# Reading an antibody interface, one substitution at a time

The target is the HD domain of tRNA (cytidine(56)-2'-O)-methyltransferase from Thermoplasma volcanium: LINHVKSVKELAVAIAKKTNADINLVTAGALLHDIGRTQVQGITHAVVGADILRREGIDDRVVSIVEKHIGAGIQSEEAVKLGLPPDNYVPETIEEMIVAHADNLFAG

The starting binder is an antibody Fv: VH: QVQLQESGPGLVKPSQTLSLTCSFSGFSLSEKHETVGWIRQPSGKGLEWLAHINEKGQTAYNPSLKSRLTISKDTSKNQVSLKITSVTAADTAVYFCARLYYGAFAYLSWGQGTLVTVSS VL: DIQMTQSTSSLSASVGDRVTITCRASQSIDNLLNWYQQKPGKAVKLLIYWASTLESGVPSRFSGSGSGTDYTLTISSLQQEDFATYFCQQSYGYPWTFGQGTKLEIK

Here is the predicted structure of the unmutated complex.
């Protein structure tokens, strides 16, 4: 888990440096993206992780990166089938896209 | 501070449509991820999840009842409504509305429930 | 649908007792397991979520444990206000489903 998070962070930051992305948001999002795995292991760890960070008062932009980091994103039509509350979990900001992309490249 | 209260007809005849309203305070369905759901409990039985609706109007329904259920919201009035068509005696239950604790995947705040009896 | 089974429907205990209520899921539910307390004429109260996380304001005598398919709610020293019906509920998959409940009665 720690090695995965470090690898995702290194790649995400490298990508972000070649864009107009906020490096600090990408760094924080990448380092924290799997915090929900302290409670659950499945696809819901993105939502659980976002909630943990929200309760800790973490910047909402970092929270959104964590919430939307699974794969290529999950559209609302598919969310319920996958066990997520209905909502759109598709990355929208450049920072969200970068972290989700970097995570997908190291996904097992 | 968060309060929810159900209102309904009390008595409904078979084949009619049951309409329920959840009025709530202490939060708004204009806020991100806020979600209200409906759960029912037939007399002496367990709880059955029916549906929930979020601030964007996106819904999830119990598939066993989906053809008969409609959940809707009126954000400006702080209300969520549930309709159940073609009711039978099996729909007799106490009906609860509840506010979802989004990241916990749990209902944190519940109303006290309203009894609906389906009888001739 | 994921079936939730509480094998004990009714349980008698005395104030001060340690009480354990069990809940079994028909498949693994990844700790997305909640416990609720229901008393007649009162709103249902969330006690525990994520299998073992205690909701704010819930007394520390309540605890949850388990994983996979098997989960437990424990009350370490039963109090008079704890006589109620307790439900487990899974939120791993839709439709969300509840156990049938375990009624805890004073002896």
């Amino acid at each position: 888990l720690i090695n995965h998070v470090k690898s995702v962070k290194e790649l995400a930051v490298a990508i972000a440096k070649k864009t107009n992305a906020d490096i600090n948001l990408v760094t924080a999002g990448a380092l924290l993206h799997d915090i929900g795995r302290t409670q659950v292991q499945g696809i819901t760890h993105a939502v659980v992780g976002a909630d943990i960070l929200r309760r800790e008062g973490i910047d909402d932009r970092v929270v959104s990166i964590v919430e939307k980091h699974i794969g290529a994103g999950i559209q609302s039509e598919e969310a319920v089938k996958l066990g997520l509350p209905p909502d759109n979990y598709v990355p929208e900001t450049i920072e969200e896209m970068i972290v989700a992309h970097a995570d997908n490249l190291f996904a097992g | 501070q968060v309060q929810l209260q159900e209102s309904g007809p009390g008595l409904v005849k078979p084949s009619q449509t049951l309409s329920l309203t959840c009025s709530f305070s202490g939060f708004s369905l204009s806020e991100k991820h806020e979600t209200v759901g409906w759960i029912r409990q037939p007399s002496g039985k367990g709880l059955e999840w029916l549906a929930h609706i979020n601030e964007k109007g996106q819904t999830a329904y119990n598939p066993s009842l989906k053809s008969r259920l409609t959940i809707s919201k009126d954000t400006s009035k702080n209300q969520v409504s549930l309709k159940i068509t073609s009711v039978t005696a099996a729909d007799t239950a106490v009906y609860f509305c509840a506010r979802l604790y989004y990241g916990a995947f749990a209902y944190l705040s519940w109303g006290q429930g309203t009894l609906v009896t389906v009888s001739s | 649908d994921i079936q939730m089974t509480q094998s004990t429907s009714s349980l008698s205990a005395s104030v001060g007792d340690r009480v354990t209520i069990t809940c079994r899921a028909s498949q693994s539910i990844d700790n997305l397991l909640n416990w609720y307390q229901q008393k007649p004429g009162k709103a249902v109260k969330l006690l525990i979520y994520w299998a073992s996380t205690l909701e704010s304001g819930v007394p520390s005598r309540f605890s949850g444990s388990g994983s996979g398919t098997d989960y437990t709610l424990t009350i370490s020293s039963l109090q008079q206000e704890d006589f109620a019906t307790y439900f487990c509920q899974q939120s791993y998959g839709y439709p969300w489903t509840f156990g049938q409940g375990t009624k805890l009665e004073i002896k």

The site combines a helical surface, including target Thr44, Val47, Val48, Asp51 and Arg55, with loops at Val40 to Gly42 and Gly83 to Tyr89. Binder residues are labelled heavy or light, and unlabelled numbered residues are the target's. Numbering runs sequentially along each chain, without an antibody scheme.

All structures and binding effects here are computed predictions, not laboratory measurements. Each mutant is made from, and compared with, the running best, initially the starting binder.

## The light chain along the helical surface

Light Asn31, in CDR-L1, only grazes target Gln39. Is light N31L likely to harm binding?

Prediction: Yes, severely. The mutant cannot be placed reliably on the target, so contacts offer no explanation. The polar amide may matter more than its slight contact suggests.

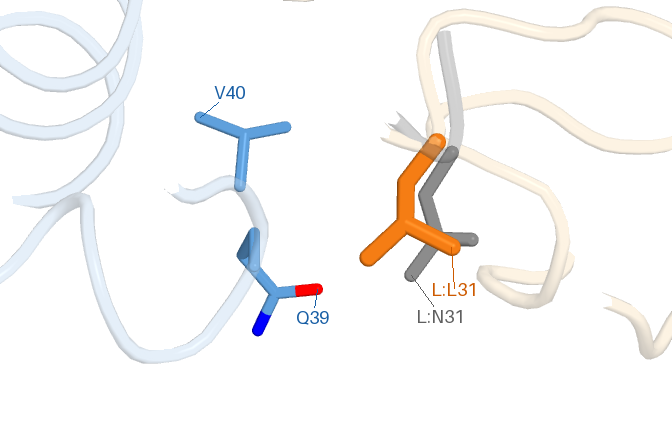
Light N31L beside target Gln39 and Val40, with the old side chain gray, the new one orange and target residues blue. Each close-up shows one of several predicted models, with close polar atoms joined by dashes; the text goes by what most predictions agree on, which may be fewer bonds.

Light Thr53, in CDR-L2, also brushes Gln39. Is binding better after light T53N, or not?

Prediction: Not better; about the same. Asparagine hydrogen-bonds to Gln39, and heavy Tyr101 gains packing against Arg55. The new bond may merely replace one with water. Threonine stays.

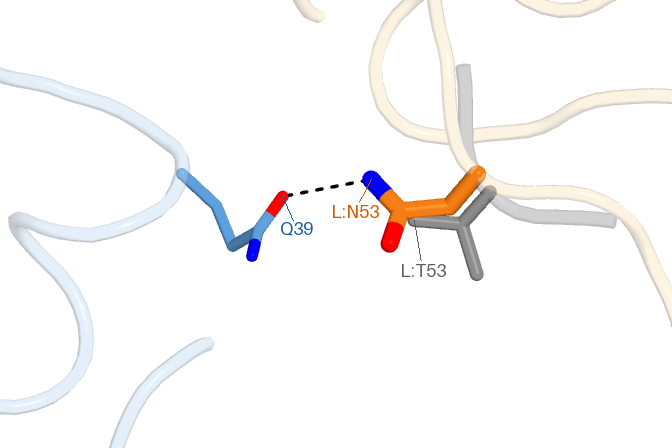
Light T53N beside target Gln39.

Light Tyr49, a framework residue, lies against Arg55 and hydrogen-bonds to it. If you ordered light Y49A, should you expect better or worse binding than the running best?

Prediction: Worse; binding drops. Alanine makes no lasting contact. Light Glu55 gains a salt bridge to Arg55, but heavy Phe105 loses Val48 and light Trp50 loses Ile52, suggesting that the tyrosine supports nearby packing.

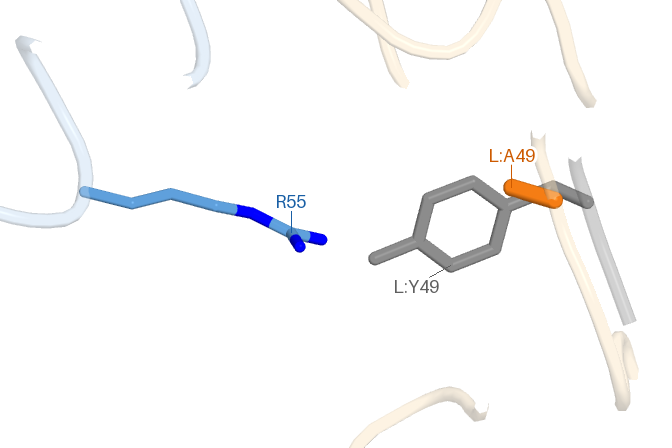
Light Y49A beside target Arg55.

Light Leu32, in CDR-L1, rests against Val40 and Thr44. What does light L32I do to binding?

Prediction: It weakens binding. Isoleucine touches the same residues, and heavy Tyr101 adds packing against Arg55, so the contacts don't explain the drop. Branching nearer the backbone may fit less comfortably.

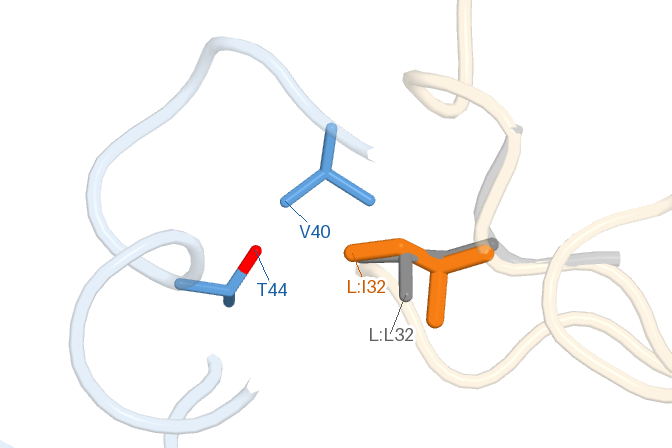
Light L32I with target Val40 and Thr44.

## The heavy chain loops

Heavy Ala60, in CDR-H2, sits against Val80 and Pro86. Is heavy A60G likely to be harmful?

Prediction: Yes, likely harmful. Glycine loses both contacts, though heavy Tyr102 gains packing against Glu67. Alanine's methyl probably fills a useful space, and glycine may also loosen the backbone.

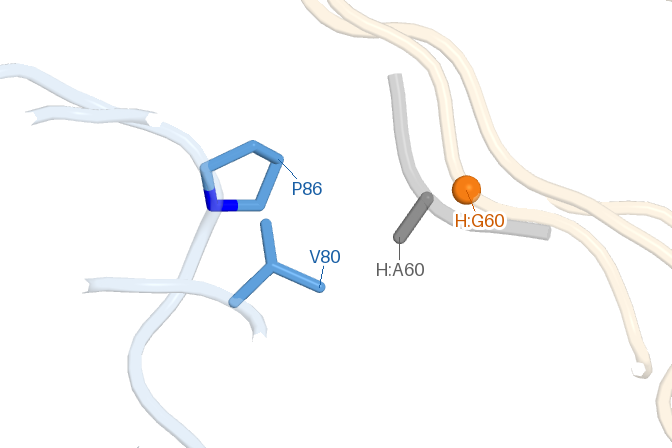
Heavy A60G with target Val80 and Pro86.

Heavy Phe105, in CDR-H3, spans Thr44, Val47, Val48 and Pro85. Is binding better after heavy F105L?

Prediction: No, essentially unchanged. Leucine keeps Thr44 and Pro85 but loses the valines. A smaller hydrophobic group apparently suffices, though the running best keeps phenylalanine.

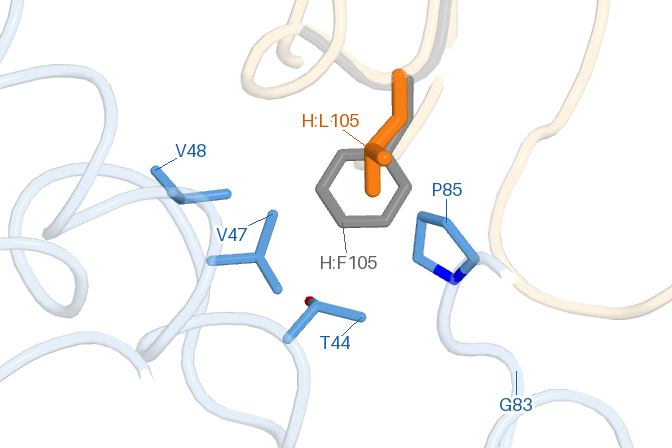
Heavy F105L among target Thr44, Val47, Val48 and Pro85.

Heavy Gly103, also in CDR-H3, skims Val47, Val48 and Asp51. Would heavy G103N bind better or worse than the running best?

Prediction: Far worse. No dependable bound arrangement emerges. The loop may pass too close to the helix to accommodate asparagine.

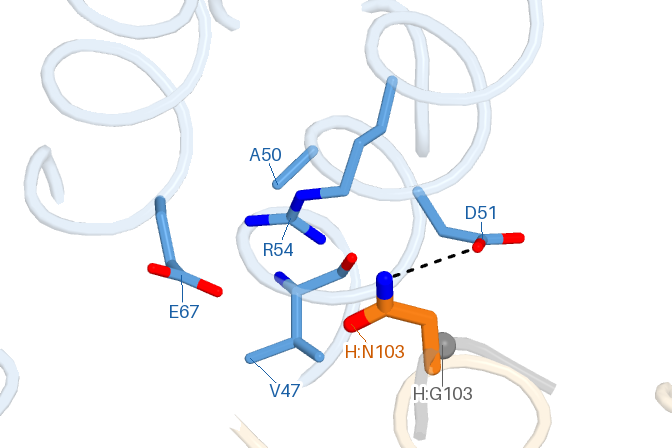
Heavy G103N near target Val47, Ala50, Asp51, Arg54 and Glu67.

Serine is a smaller replacement for that glycine beside Val47, Val48 and Asp51. What does heavy G103S do to binding?

Prediction: It weakens binding greatly. The binder's placement is again uncertain. Either a small side chain is already too much, or the loop may need backbone angles that favor glycine.

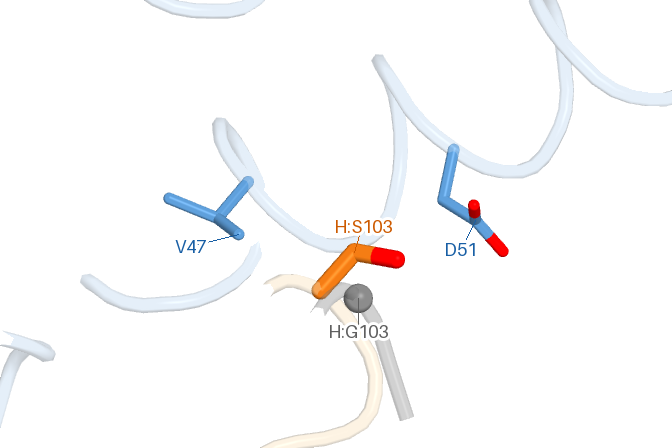
Heavy G103S near target Val47 and Asp51.

## Around the target's Pro85 and Pro86

Heavy Thr35, in CDR-H1, has no consistent contact with the target. Is heavy T35Y likely to harm binding?

Prediction: No, likely beneficial. Tyrosine lies against Pro85 and Pro86 and hydrogen-bonds to the Pro86 backbone. Aromatic rings pair well with proline, and this one probably spans a gap that threonine cannot. Heavy T35Y joins the running best.

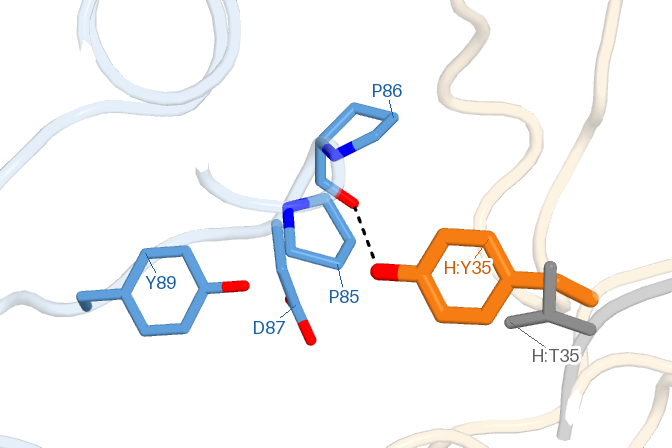
Heavy T35Y with target Pro85, Pro86, Asp87 and Tyr89.

Light Tyr94, in CDR-L3, now touches Val80, Gly83, Leu84 and Pro85. Is binding better after light Y94F, or not?

Prediction: Not better; much worse. The modelled complex becomes unreliable. Only a hydroxyl is removed, which suggests that it matters, although no hydrogen bond to the target explains why.

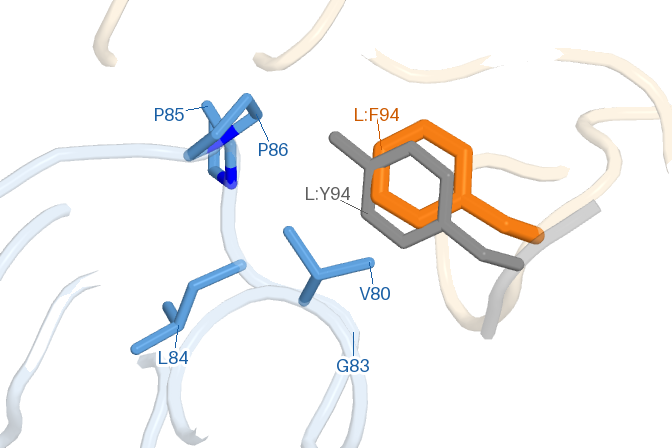
Light Y94F with target Val80 and Gly83 through Pro86.

## The charged patch at Asp51 and Arg55

Heavy Tyr101, in CDR-H3, hydrogen-bonds to Arg55. Suppose you are considering ordering heavy Y101R: should it bind better or worse?

Prediction: Better; binding improves. Arginine forms a salt bridge with Asp51 and lies along Arg55. The bridge and packing seem to outweigh the repulsion between neighboring positive charges. Heavy Y101R is carried forward alongside heavy T35Y.

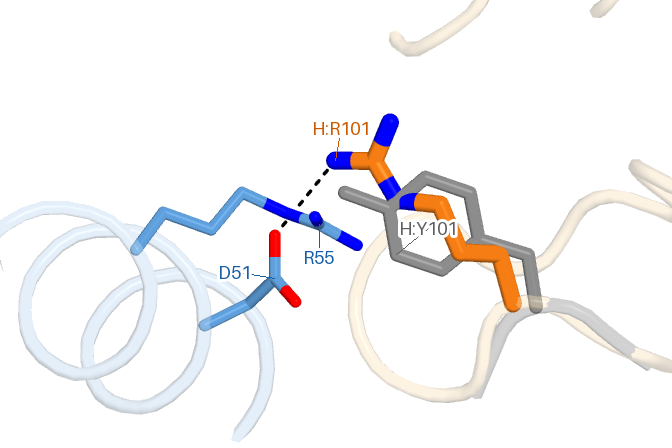
Heavy Y101R with target Asp51 and Arg55.

Heavy Arg101 now engages both Asp51 and Arg55. What does heavy R101H do to binding?

Prediction: It weakens binding. Histidine hydrogen-bonds to Arg55 and heavy Gln58 picks up Ser76, but the salt bridge disappears. Shorter and mostly neutral, histidine is probably a poorer partner for Asp51.

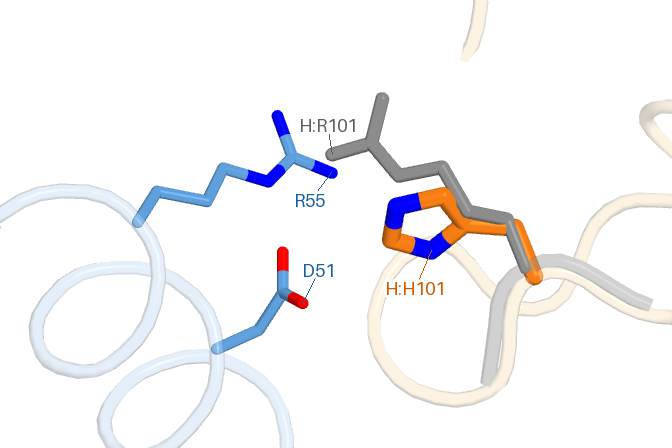
Heavy R101H with target Asp51 and Arg55.

## The stretch from Gln39 to Gly42

Light Asp30, in CDR-L1, nestles against Val40 and Gln41 and hydrogen-bonds to the backbone of Gln41 and Gly42. Is light D30Y likely to be harmful?

Prediction: Yes, very harmful. Tyrosine keeps only the Gln41 packing. Light Trp50 gains Val40, but heavy His33 loses Glu67, heavy Arg101 loses its salt bridge and heavy Phe105 loses Val48. The compact carboxylate may help position the whole binder.

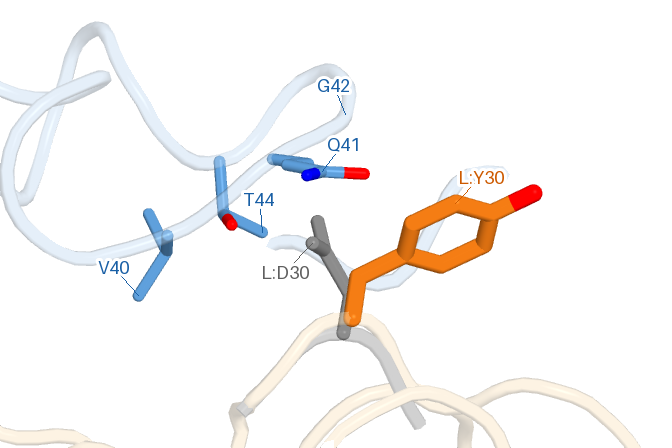
Light D30Y with target Val40, Gln41, Gly42 and Thr44.

Light Thr53 still lies just within reach of Gln39. Is binding better after light T53V?

Prediction: No, it holds about steady. Similarly shaped valine makes the same glancing contact, so the hydroxyl appears dispensable. The running best retains threonine.

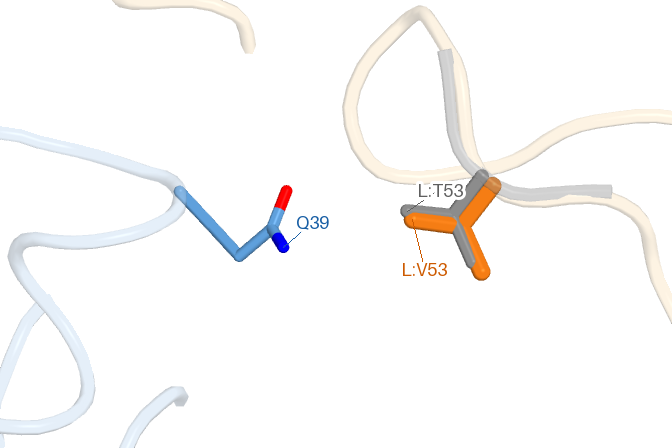
Light T53V beside target Gln39.

## CDR-H3 and CDR-L3

Heavy Gly103 makes only faint contact with Val47, Val48 and Asp51. Would an order of heavy G103F be expected to bind better or worse?

Prediction: Far worse, with no trustworthy bound structure. A hydrophobic ring fares as badly as the polar replacements, pointing to limited space or backbone geometry.

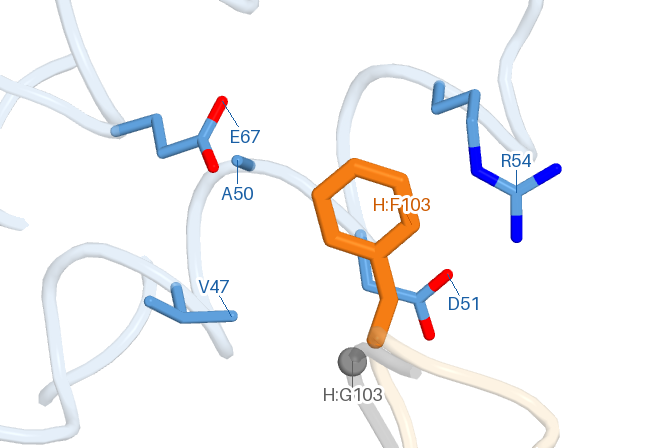
Heavy G103F near target Val47, Ala50, Asp51, Arg54 and Glu67.

Light Tyr94 covers Val80 and Gly83 through Pro85. What does light Y94S do to binding?

Prediction: It weakens binding sharply. Serine only brushes Val80 and Gly83. Heavy His33 loses its bond to Glu67, and heavy Glu55 no longer sits near the like-charged Asp87. Since phenylalanine also fares badly, the position seems to need ring and hydroxyl together.

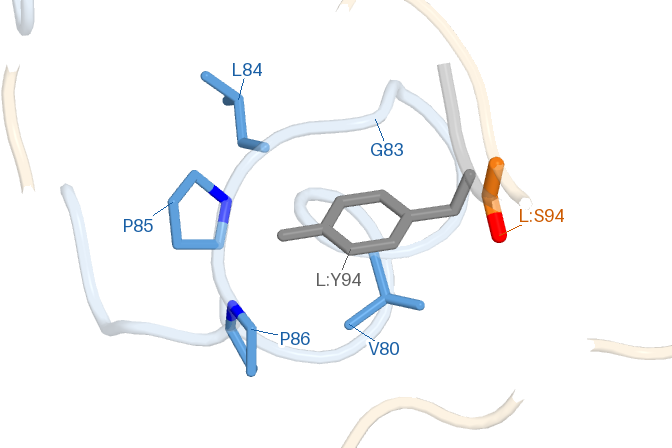
Light Y94S with target Val80 and Gly83 through Pro86.

Heavy Arg101 pairs with Asp51 while leaning on Arg55. Is heavy R101K likely to harm binding?

Prediction: Yes, likely harmful. Lysine keeps the charge but holds no stable target contact, while heavy Phe105 loses Val48 and light Trp50 loses Asp51. Arginine's reach and flat guanidinium group probably matter beyond charge alone.

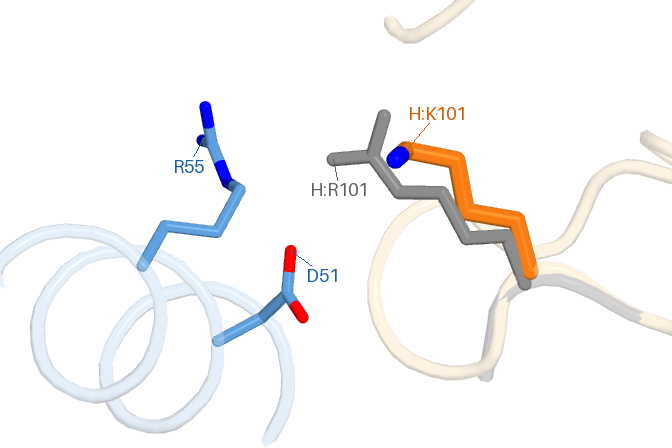
Heavy R101K with target Asp51 and Arg55.

Heavy Phe105 sits between Pro85 and the helical Thr44, Val47 and Val48. Is binding better after heavy F105W, or not?

Prediction: Not better; far worse. Tryptophan hydrogen-bonds to Thr44 and keeps Val47 and Pro85, while light Trp96 gains Pro85. Heavy Tyr102 gains packing against Glu67 but loses Pro85 and its bond to Tyr89, and heavy Ala60 loses Val80. With leucine tolerated, excess bulk is the likely problem.

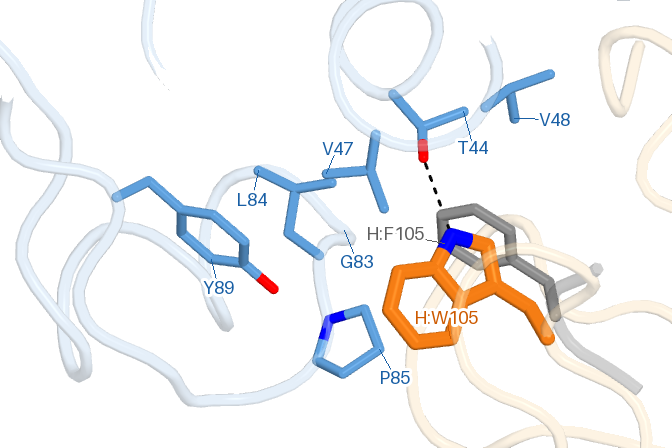
Heavy F105W among target Thr44, Val47, Val48, Pro85 and Tyr89.

## The whole interface

The best design in this series carries heavy T35Y + Y101R and is predicted to bind far better than the start.

Its sequence is: VH: QVQLQESGPGLVKPSQTLSLTCSFSGFSLSEKHEYVGWIRQPSGKGLEWLAHINEKGQTAYNPSLKSRLTISKDTSKNQVSLKITSVTAADTAVYFCARLRYGAFAYLSWGQGTLVTVSS VL: DIQMTQSTSSLSASVGDRVTITCRASQSIDNLLNWYQQKPGKAVKLLIYWASTLESGVPSRFSGSGSGTDYTLTISSLQQEDFATYFCQQSYGYPWTFGQGTKLEIK

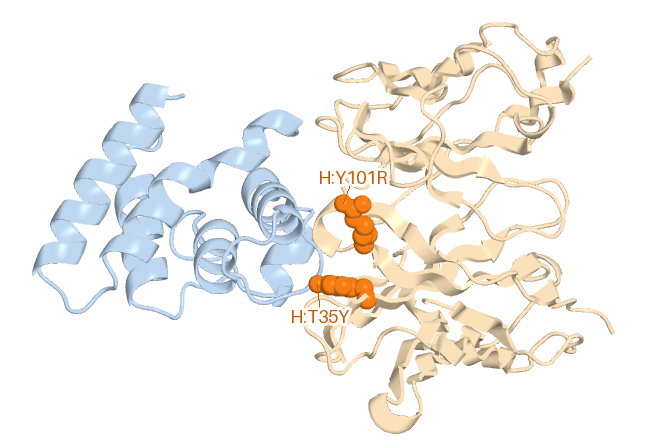
The final complex, with the target pale blue, the binder pale orange and the side chains of heavy T35Y + Y101R as orange spheres.

Around the target's proline loop, the predictions favor tyrosines at heavy 35 and light 94, plus the methyl of heavy Ala60. Along the helix, they favor arginine at heavy 101 to reach Asp51, glycine at heavy 103, and phenylalanine or leucine at heavy 105.

Near Gln39 to Gly42, they favor leucine at light 32 and the short polar side chains of light Asp30 and light Asn31, both bonded to target backbone in the final model. Light Tyr49 is preferred over alanine, while light 53 is permissive. Heavy His33, heavy Asn54, heavy Lys56, heavy Tyr102 and light Trp50 also carry modelled contacts, though no mutant tests them.

The predictions argue against adding a side chain at heavy 103, placing tryptophan at heavy 105, or trading the backbone-binding residues at light 30 and 31 for more hydrophobic ones. They also urge caution with conservative swaps: light L32I, light Y94F and heavy R101K all reduce predicted binding.